# Fitting a nanobody to a NIPSNAP domain

A methionine in one strand of this target offers its backbone for hydrogen bonding, a short loop away from a helix bearing greasy side chains. The target is a NIPSNAP domain-containing protein from Chloroflexota, possibly just one domain of it, and the binder is a nanobody. All structures and changes in binding described here come from computation, and none has been checked by measurement.

Target: MLFMLKETWPTKSSVDVGKVAVQILSMPLPSYVKMYGPFVTLGGDGIKVYTVYDAEKGHEEEWHKELMKQQAEHFGIEGFKSSVEVVLSVQDALPLVGLSL

Starting nanobody: QVQLQESGGGLVQAGGSLRLSCAASGTTFNILLMGWYRQAPGKERELVAGILASGIPGYADSVKGRFTISRDNAKNTVYLQMNSLKPEDTAVYYCAVRLQNIGEDSDGFLYWGQGTQVTVSS

Predicted starting complex, target first:
Amino acid sequence: MLFMLKETWPTKSSVDVGKVAVQILSMPLPSYVKMYGPFVTLGGDGIKVYTVYDAEKGHEEEWHKELMKQQAEHFGIEGFKSSVEVVLSVQDALPLVGLSL
Amino acid sequence: QVQLQESGGGLVQAGGSLRLSCAASGTTFNILLMGWYRQAPGKERELVAGILASGIPGYADSVKGRFTISRDNAKNTVYLQMNSLKPEDTAVYYCAVRLQNIGEDSDGFLYWGQGTQVTVSS
């Protein structure tokens, strides 16, 4: 299952976000999860980051809870916002609408 | 294929200093985090210090003010300056890196060095 993590913050919060990122990125990933990215874009109002996690079948709920816990580590950081979405590969999405690759 | 070359461990008296180095090779991906971990006998491996590609560091409370982490992004090398060493700093110190995964060559896991012994005598 693919999870899209989106994070945004104002540039002035970058040091505080960075300290949490050290904490999170220093933890071993579970063997059932792969991480793609993070991918960064810079805007006039701050920083936006996208990360994709691929959790193995049978571990989706566990990984989703872990992602939510990691986002909670940013509590109190001014202007920090995040969201987690379940996304599909093109290969998995197209059959749902009657298409194929 | 990520290779980590650690150096700088050894025996030192309490109050002394050591500098650890670790060079990463075998990848074209950006290194998101470089860090040092330690494991004392009978204890779990713990984070000592980590540093992001941006230069933002993080430290364990037990080493704040005594240890300084730095990195040279051009050399993919991380350094740990350890000052005011105490007997409780005695451990095997492991270098670790996390790569940015933008394709097939990385899984986003931490990659570990072989470890280097640091012994602080009283």

Numbering is sequential along each chain and follows no antibody scheme. At the start, nanobody L33 and L52 rest on the helix around target V22, while framework Y37 and L47 meet target S26. In CDR3, R98 hydrogen-bonds to the backbone of target L25 and M27, and residues 100 to 102 run along target M35 to F39.

Every swap is in the nanobody, and each variant is compared with the parent sequence, the best design so far.

## L to Y at position 52, N to G at 101, F to L at 109

This variant is expected to reduce affinity sharply, and no reliable complex emerges. In the parent sequence, L52 touches target G18, A21 and V22, N101 bonds to the backbone of target M35, and F109 rests on target L29. Glycine has no side chain to make the M35 bond, though any of the swaps could be responsible.

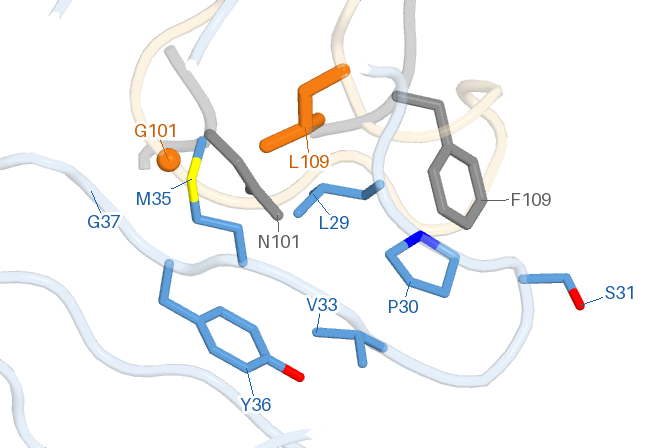
N to G at 101 and F to L at 109 near target L29 and M35, with old side chains gray, new ones orange and target residues blue. Dashes in these pictures mark polar contacts in a single prediction; the discussion ignores those that don't recur across predictions.

## P to T at position 57, G to N at 58, S to G at 106

These swaps are computed to be favorable and enter the parent sequence. Where G58 only grazed target V22, N58 lies against target K19 and V22 and hydrogen-bonds to the K19 backbone, a plausible source of the gain. Position 57 still just brushes the helix, 106 makes no lasting contact, and F109 slips off target L29.

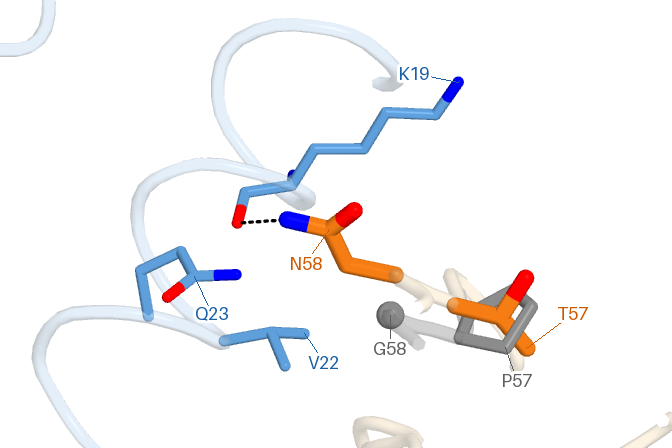
G to N at 58 and P to T at 57 beside target K19, V22 and Q23.

## L to I at position 32, L to K at 99, F to R at 109

The variant is superior by the score and becomes the parent sequence. F109 had no stable contact, but R109 lies against target L29 and S31 and bonds to the backbone of target L29, P30, S31 and V33. Arginine's spread of hydrogen-bond donors suits a loop with available carbonyls.

I32 adds target L25 to its contact with target P38, while K99 stays off the interface. D107 also engages target K34 and pairs backbones with target M35, so the credit may be shared.

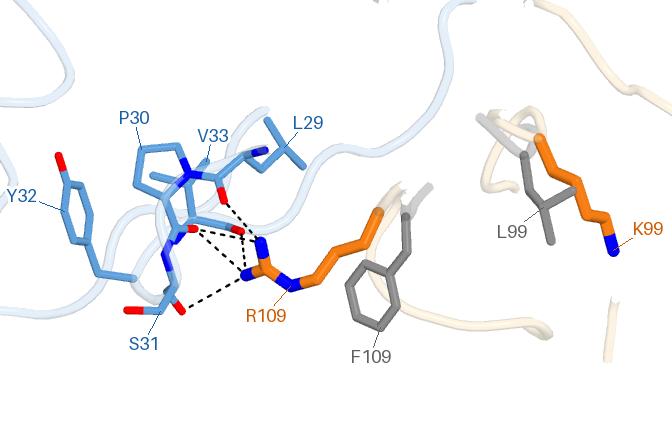
F to R at 109 and L to K at 99 with target L29 to V33.

## N to Y at position 58, N to L at 101, G to I at 103

Predicted affinity drops steeply, with no trustworthy binding mode. Both asparagines had bonded to target backbone, at K19 and M35, and leucine cannot replace such a bond. Isoleucine also adds bulk where G103 skimmed target Y36.

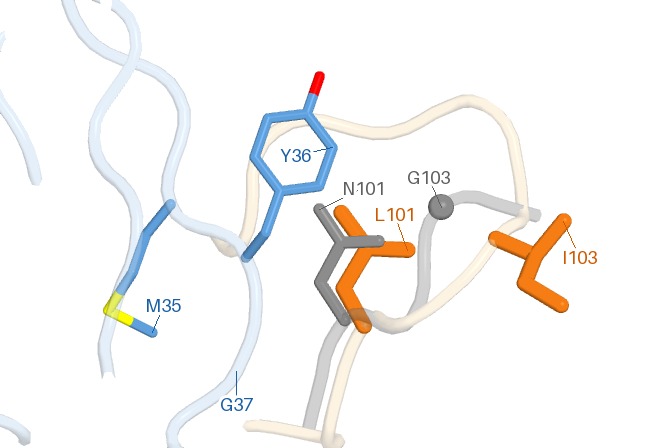
N to L at 101 and G to I at 103 by target M35, Y36 and G37.

## L to Y at position 52, N to P at 58, Q to R at 100

This combination is far inferior by the score and cannot be placed with confidence. Proline cannot donate the bond N58 made to target K19, and arginine displaces the glutamine bonded to the backbone of target P38. Tyrosine may also be too large for L52's place over target G18.

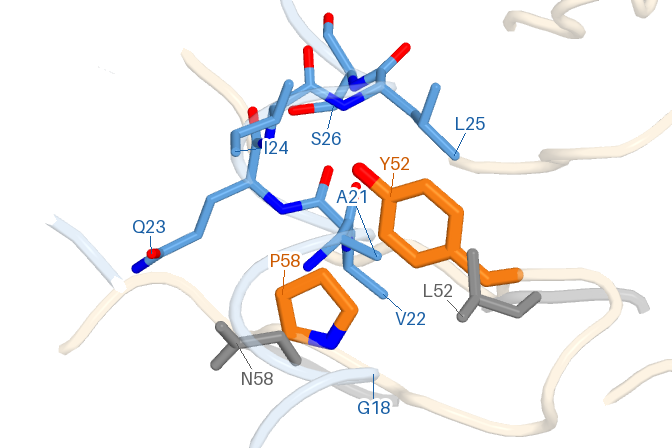
L to Y at 52 and N to P at 58, laid onto the earlier pose, along target G18 to S26.

## L to I at position 33, I to P at 56, G to E at 108

The result is computed to be strongly unfavorable. I33 and P56 keep their predecessors' helix contacts, and E108 now presses on target M35. However, N58, N101 and D107 lose their packing against target K19, Y36 and K34, respectively. Those losses may outweigh the new contacts, which include L110 on target S26.

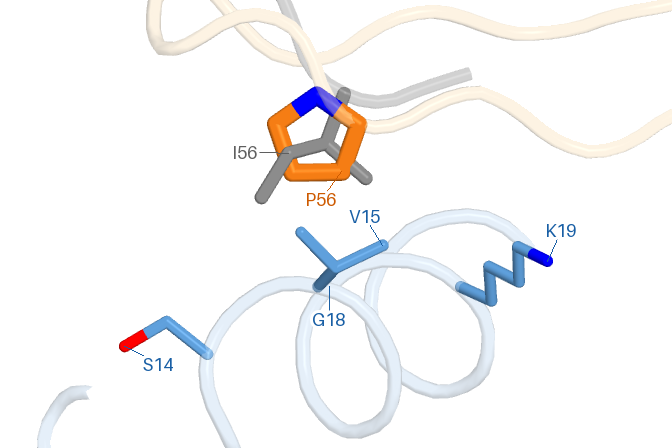
I to P at 56 near target S14, V15, G18 and K19.

## R to L at position 98, I to Y at 102

This pair is expected to reduce affinity greatly, and the nanobody sits differently. Y102 still meets target F39, but L98 hardly reaches target L25 and gives up arginine's bonds to the backbone of target L25 and M27. Those bonds probably help set the orientation.

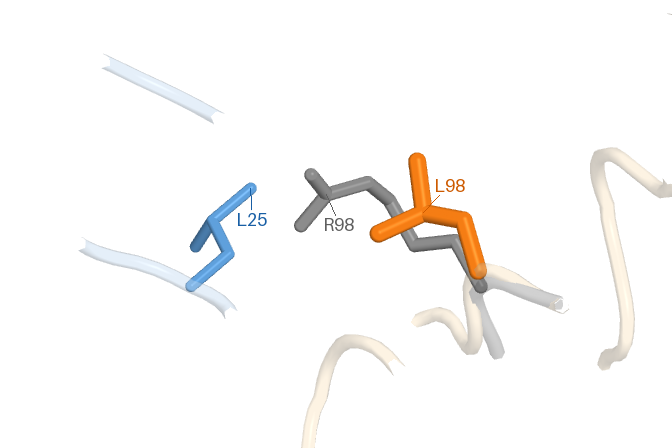
R to L at 98 beside target L25, with the old binder laid onto the new pose.

## L to T at position 33, D to L at 107, G to E at 108

The score puts this variant far below the parent sequence, and its placement is uncertain. Threonine offers less hydrophobic surface than L33 did to target V22 and L25. Leucine removes the negative charge beside target K34, while glutamate may crowd target M35.

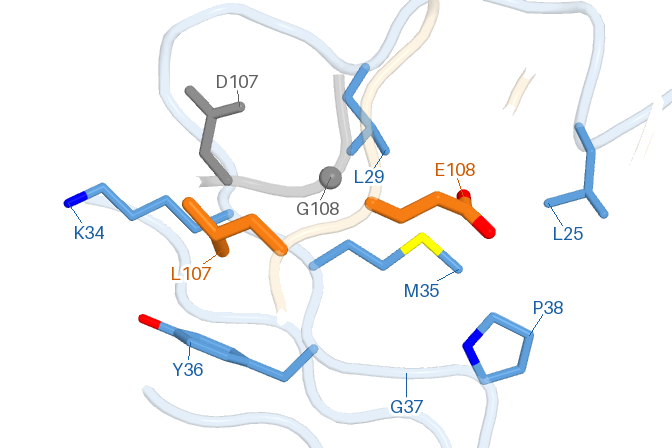
D to L at 107 and G to E at 108 near target L29, K34 and M35.

## L to R at position 33, R to W at 109

A large loss of affinity is predicted, without a dependable complex. Arginine brings charge to the greasy patch at target V22 and L25, and tryptophan cannot reproduce R109's fan of bonds to the target loop.

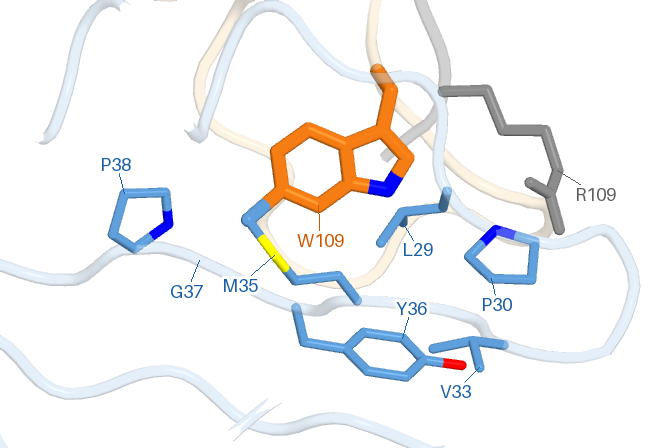
R to W at 109 near target L29, P30, V33 and M35.

## G to W at position 50, L to M at 52, R to Y at 98

These swaps are computed to be highly unfavorable, leaving no credible pose. Tryptophan may not fit where G50 grazed target V22, methionine alters the neighboring helix contact, and tyrosine is a poor substitute for R98's hydrogen-bond donors.

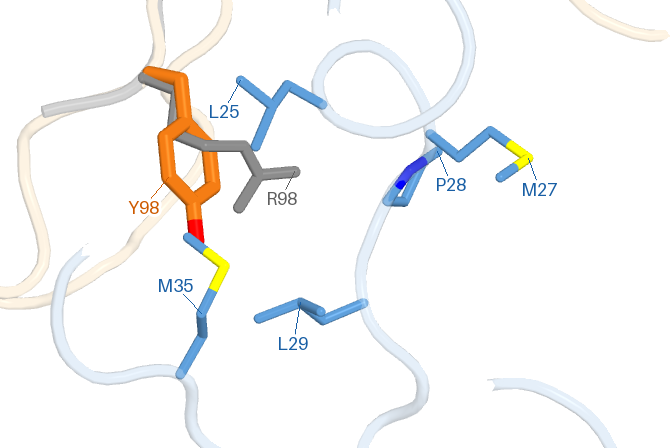
R to Y at 98, laid onto the earlier pose, among target L25, M27 and M35.

## Q to R at position 100, N to Y at 101

The variant is markedly inferior by the score, and no convincing complex forms. Both amides had bonded to target backbone, at P38 and M35. The larger replacements can donate hydrogen bonds, but perhaps not at the required distance.

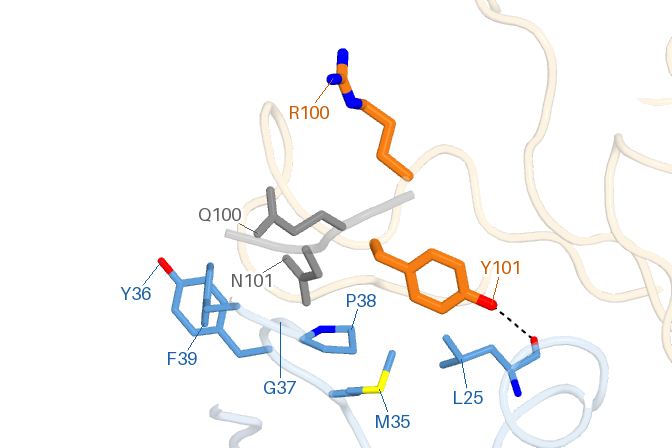
Q to R at 100 and N to Y at 101 along target M35 to F39.

## Q to V at position 100, G to V at 103, G to W at 108

This set is expected to reduce affinity substantially. W108 spreads over target L25, L29, M35 and P38, but V100 loses the P38 bond and V103 has no lasting contact. N101 loses its M35 bond and its packing on target Y36, and D107 leaves target K34. Added hydrophobic contact apparently cannot make up for these losses.

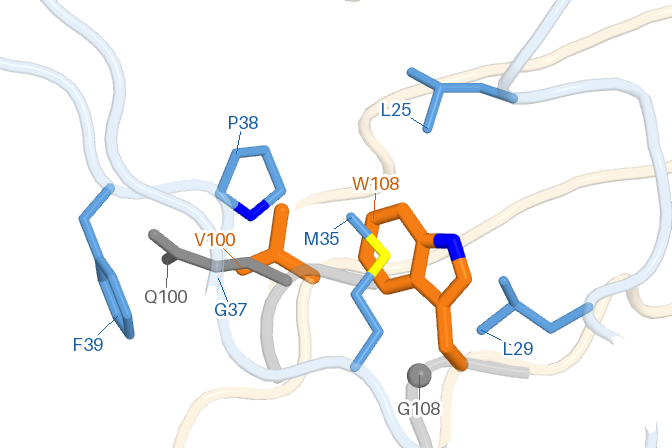
G to W at 108 and Q to V at 100 near target L25, M35 and P38.

## Q to K at position 100, N to V at 101, R to L at 109

The computed effect is severely unfavorable, with no reliable docking position. Valine and leucine cannot make the side-chain bonds that held target M35 and the loop around target P30, and lysine may not match glutamine's fit at target P38.

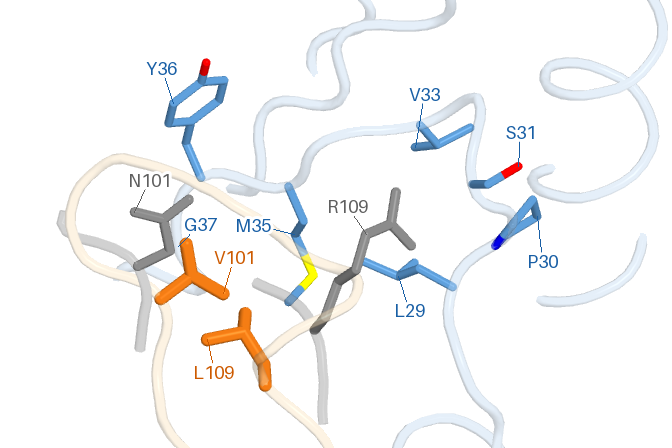
N to V at 101 and R to L at 109 by target L29 to G37.

## F to D at position 29, E to P at 104

This pair is expected to enhance affinity and is carried forward. Neither position holds a steady target contact before or after, although T57 gains a hydrogen bond from its backbone to target K19. Proline might stiffen CDR3, but the contacts do not establish the cause.

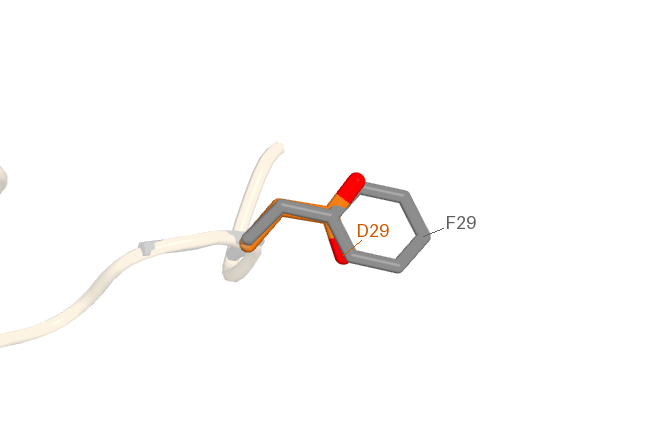
F to D at 29, with no target residue close enough to draw.

## I to V at position 56, N to S at 58, D to G at 107

The variant is inferior by the score. V56 keeps its helix contacts, but S58 trades target K19 for a bond to target Q23. G107 still pairs with the backbone of target M35 but loses target K34. T57's bond to target K19 and R109's packing on target L29 also disappear.

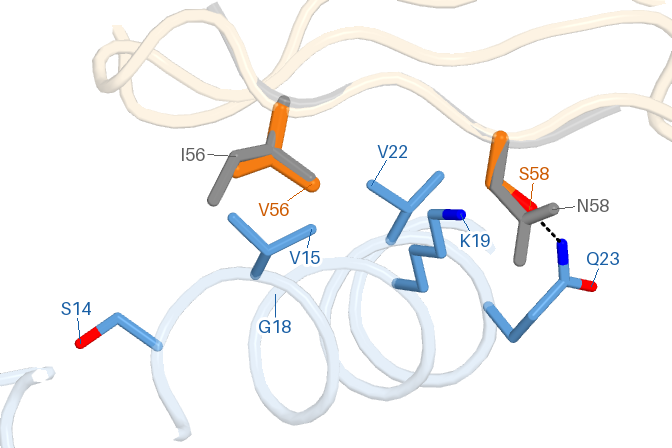
I to V at 56 and N to S at 58 near target G18, K19, V22 and Q23.

## N to I at position 58, D to E at 107

Together these are computed to be unfavorable. E107 gains a salt bridge with target K34, but I58 touches only target V22 and Q23. Neither it nor T57 now bonds to target K19, and R109 stops packing on target L29. Any benefit from the salt bridge seems to be outweighed.

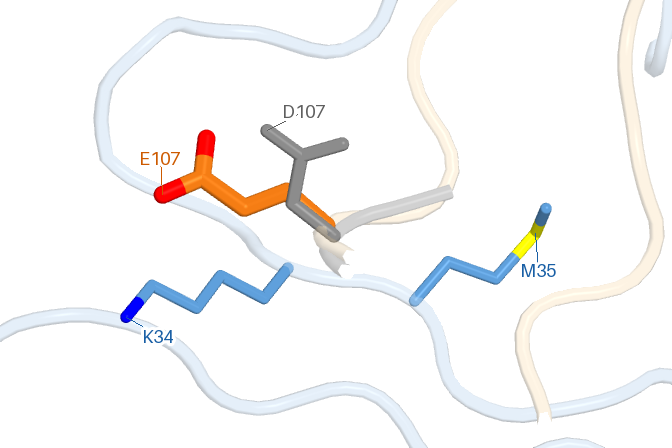
D to E at 107 beside target K34 and M35.

## N to S at position 58, R to T at 98, L to I at 110

This variant is expected to reduce affinity. I110 extends its contact from target P28 to S26 and M27, but T98 keeps only the bond to target L25. S58 touches target K19 without bonding, I56 and T57 lose their hold on that lysine, and D107 leaves target K34. The shorter side chains probably anchor less well.

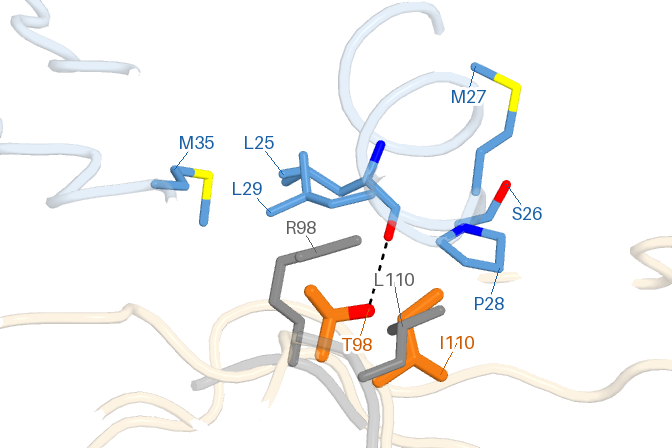
L to I at 110 and R to T at 98 near target L25 to L29 and M35.

## What the target wants

The best design carries D29, I32, T57, N58, K99, P104, G106 and R109. It is far superior to the start by the score, and its interface is predicted with confidence.

Final nanobody: QVQLQESGGGLVQAGGSLRLSCAASGTTDNIILMGWYRQAPGKERELVAGILASGITNYADSVKGRFTISRDNAKNTVYLQMNSLKPEDTAVYYCAVRKQNIGPDGDGRLYWGQGTQVTVSS

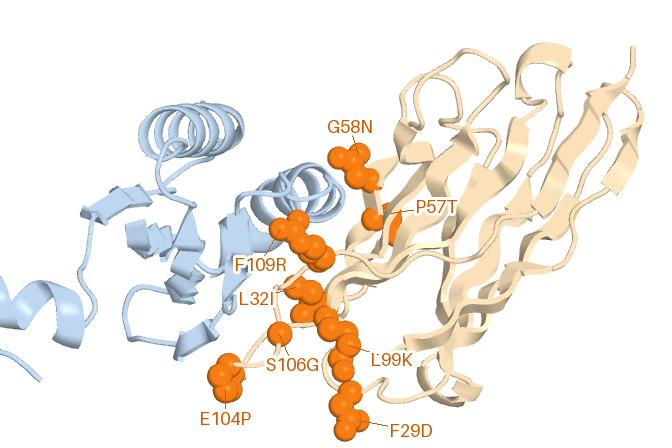
The final complex, with the target pale blue, the nanobody pale orange and changed side chains as orange spheres.

The predictions favor polar side chains that reach the target's backbone: asparagine at 58 for target K19, arginine at 98 for target L25 and M27, glutamine at 100 for target P38, asparagine at 101 for target M35, and arginine at 109 for the loop from target L29 to V33. Nanobody D107 adds backbone pairing with target M35 and an acidic neighbor for target K34.

They also favor medium-sized aliphatic residues at 32, 33, 52 and 56 against the helix, with I102 on target F39, L110 on target P28, and the framework's Y37 and L47 on target S26.

The computed results argue against replacing the polar anchors, putting charge at 33, or adding bulk at 50, 52, 103 and 108. Because the swaps always come in groups, each single-position preference remains an inference.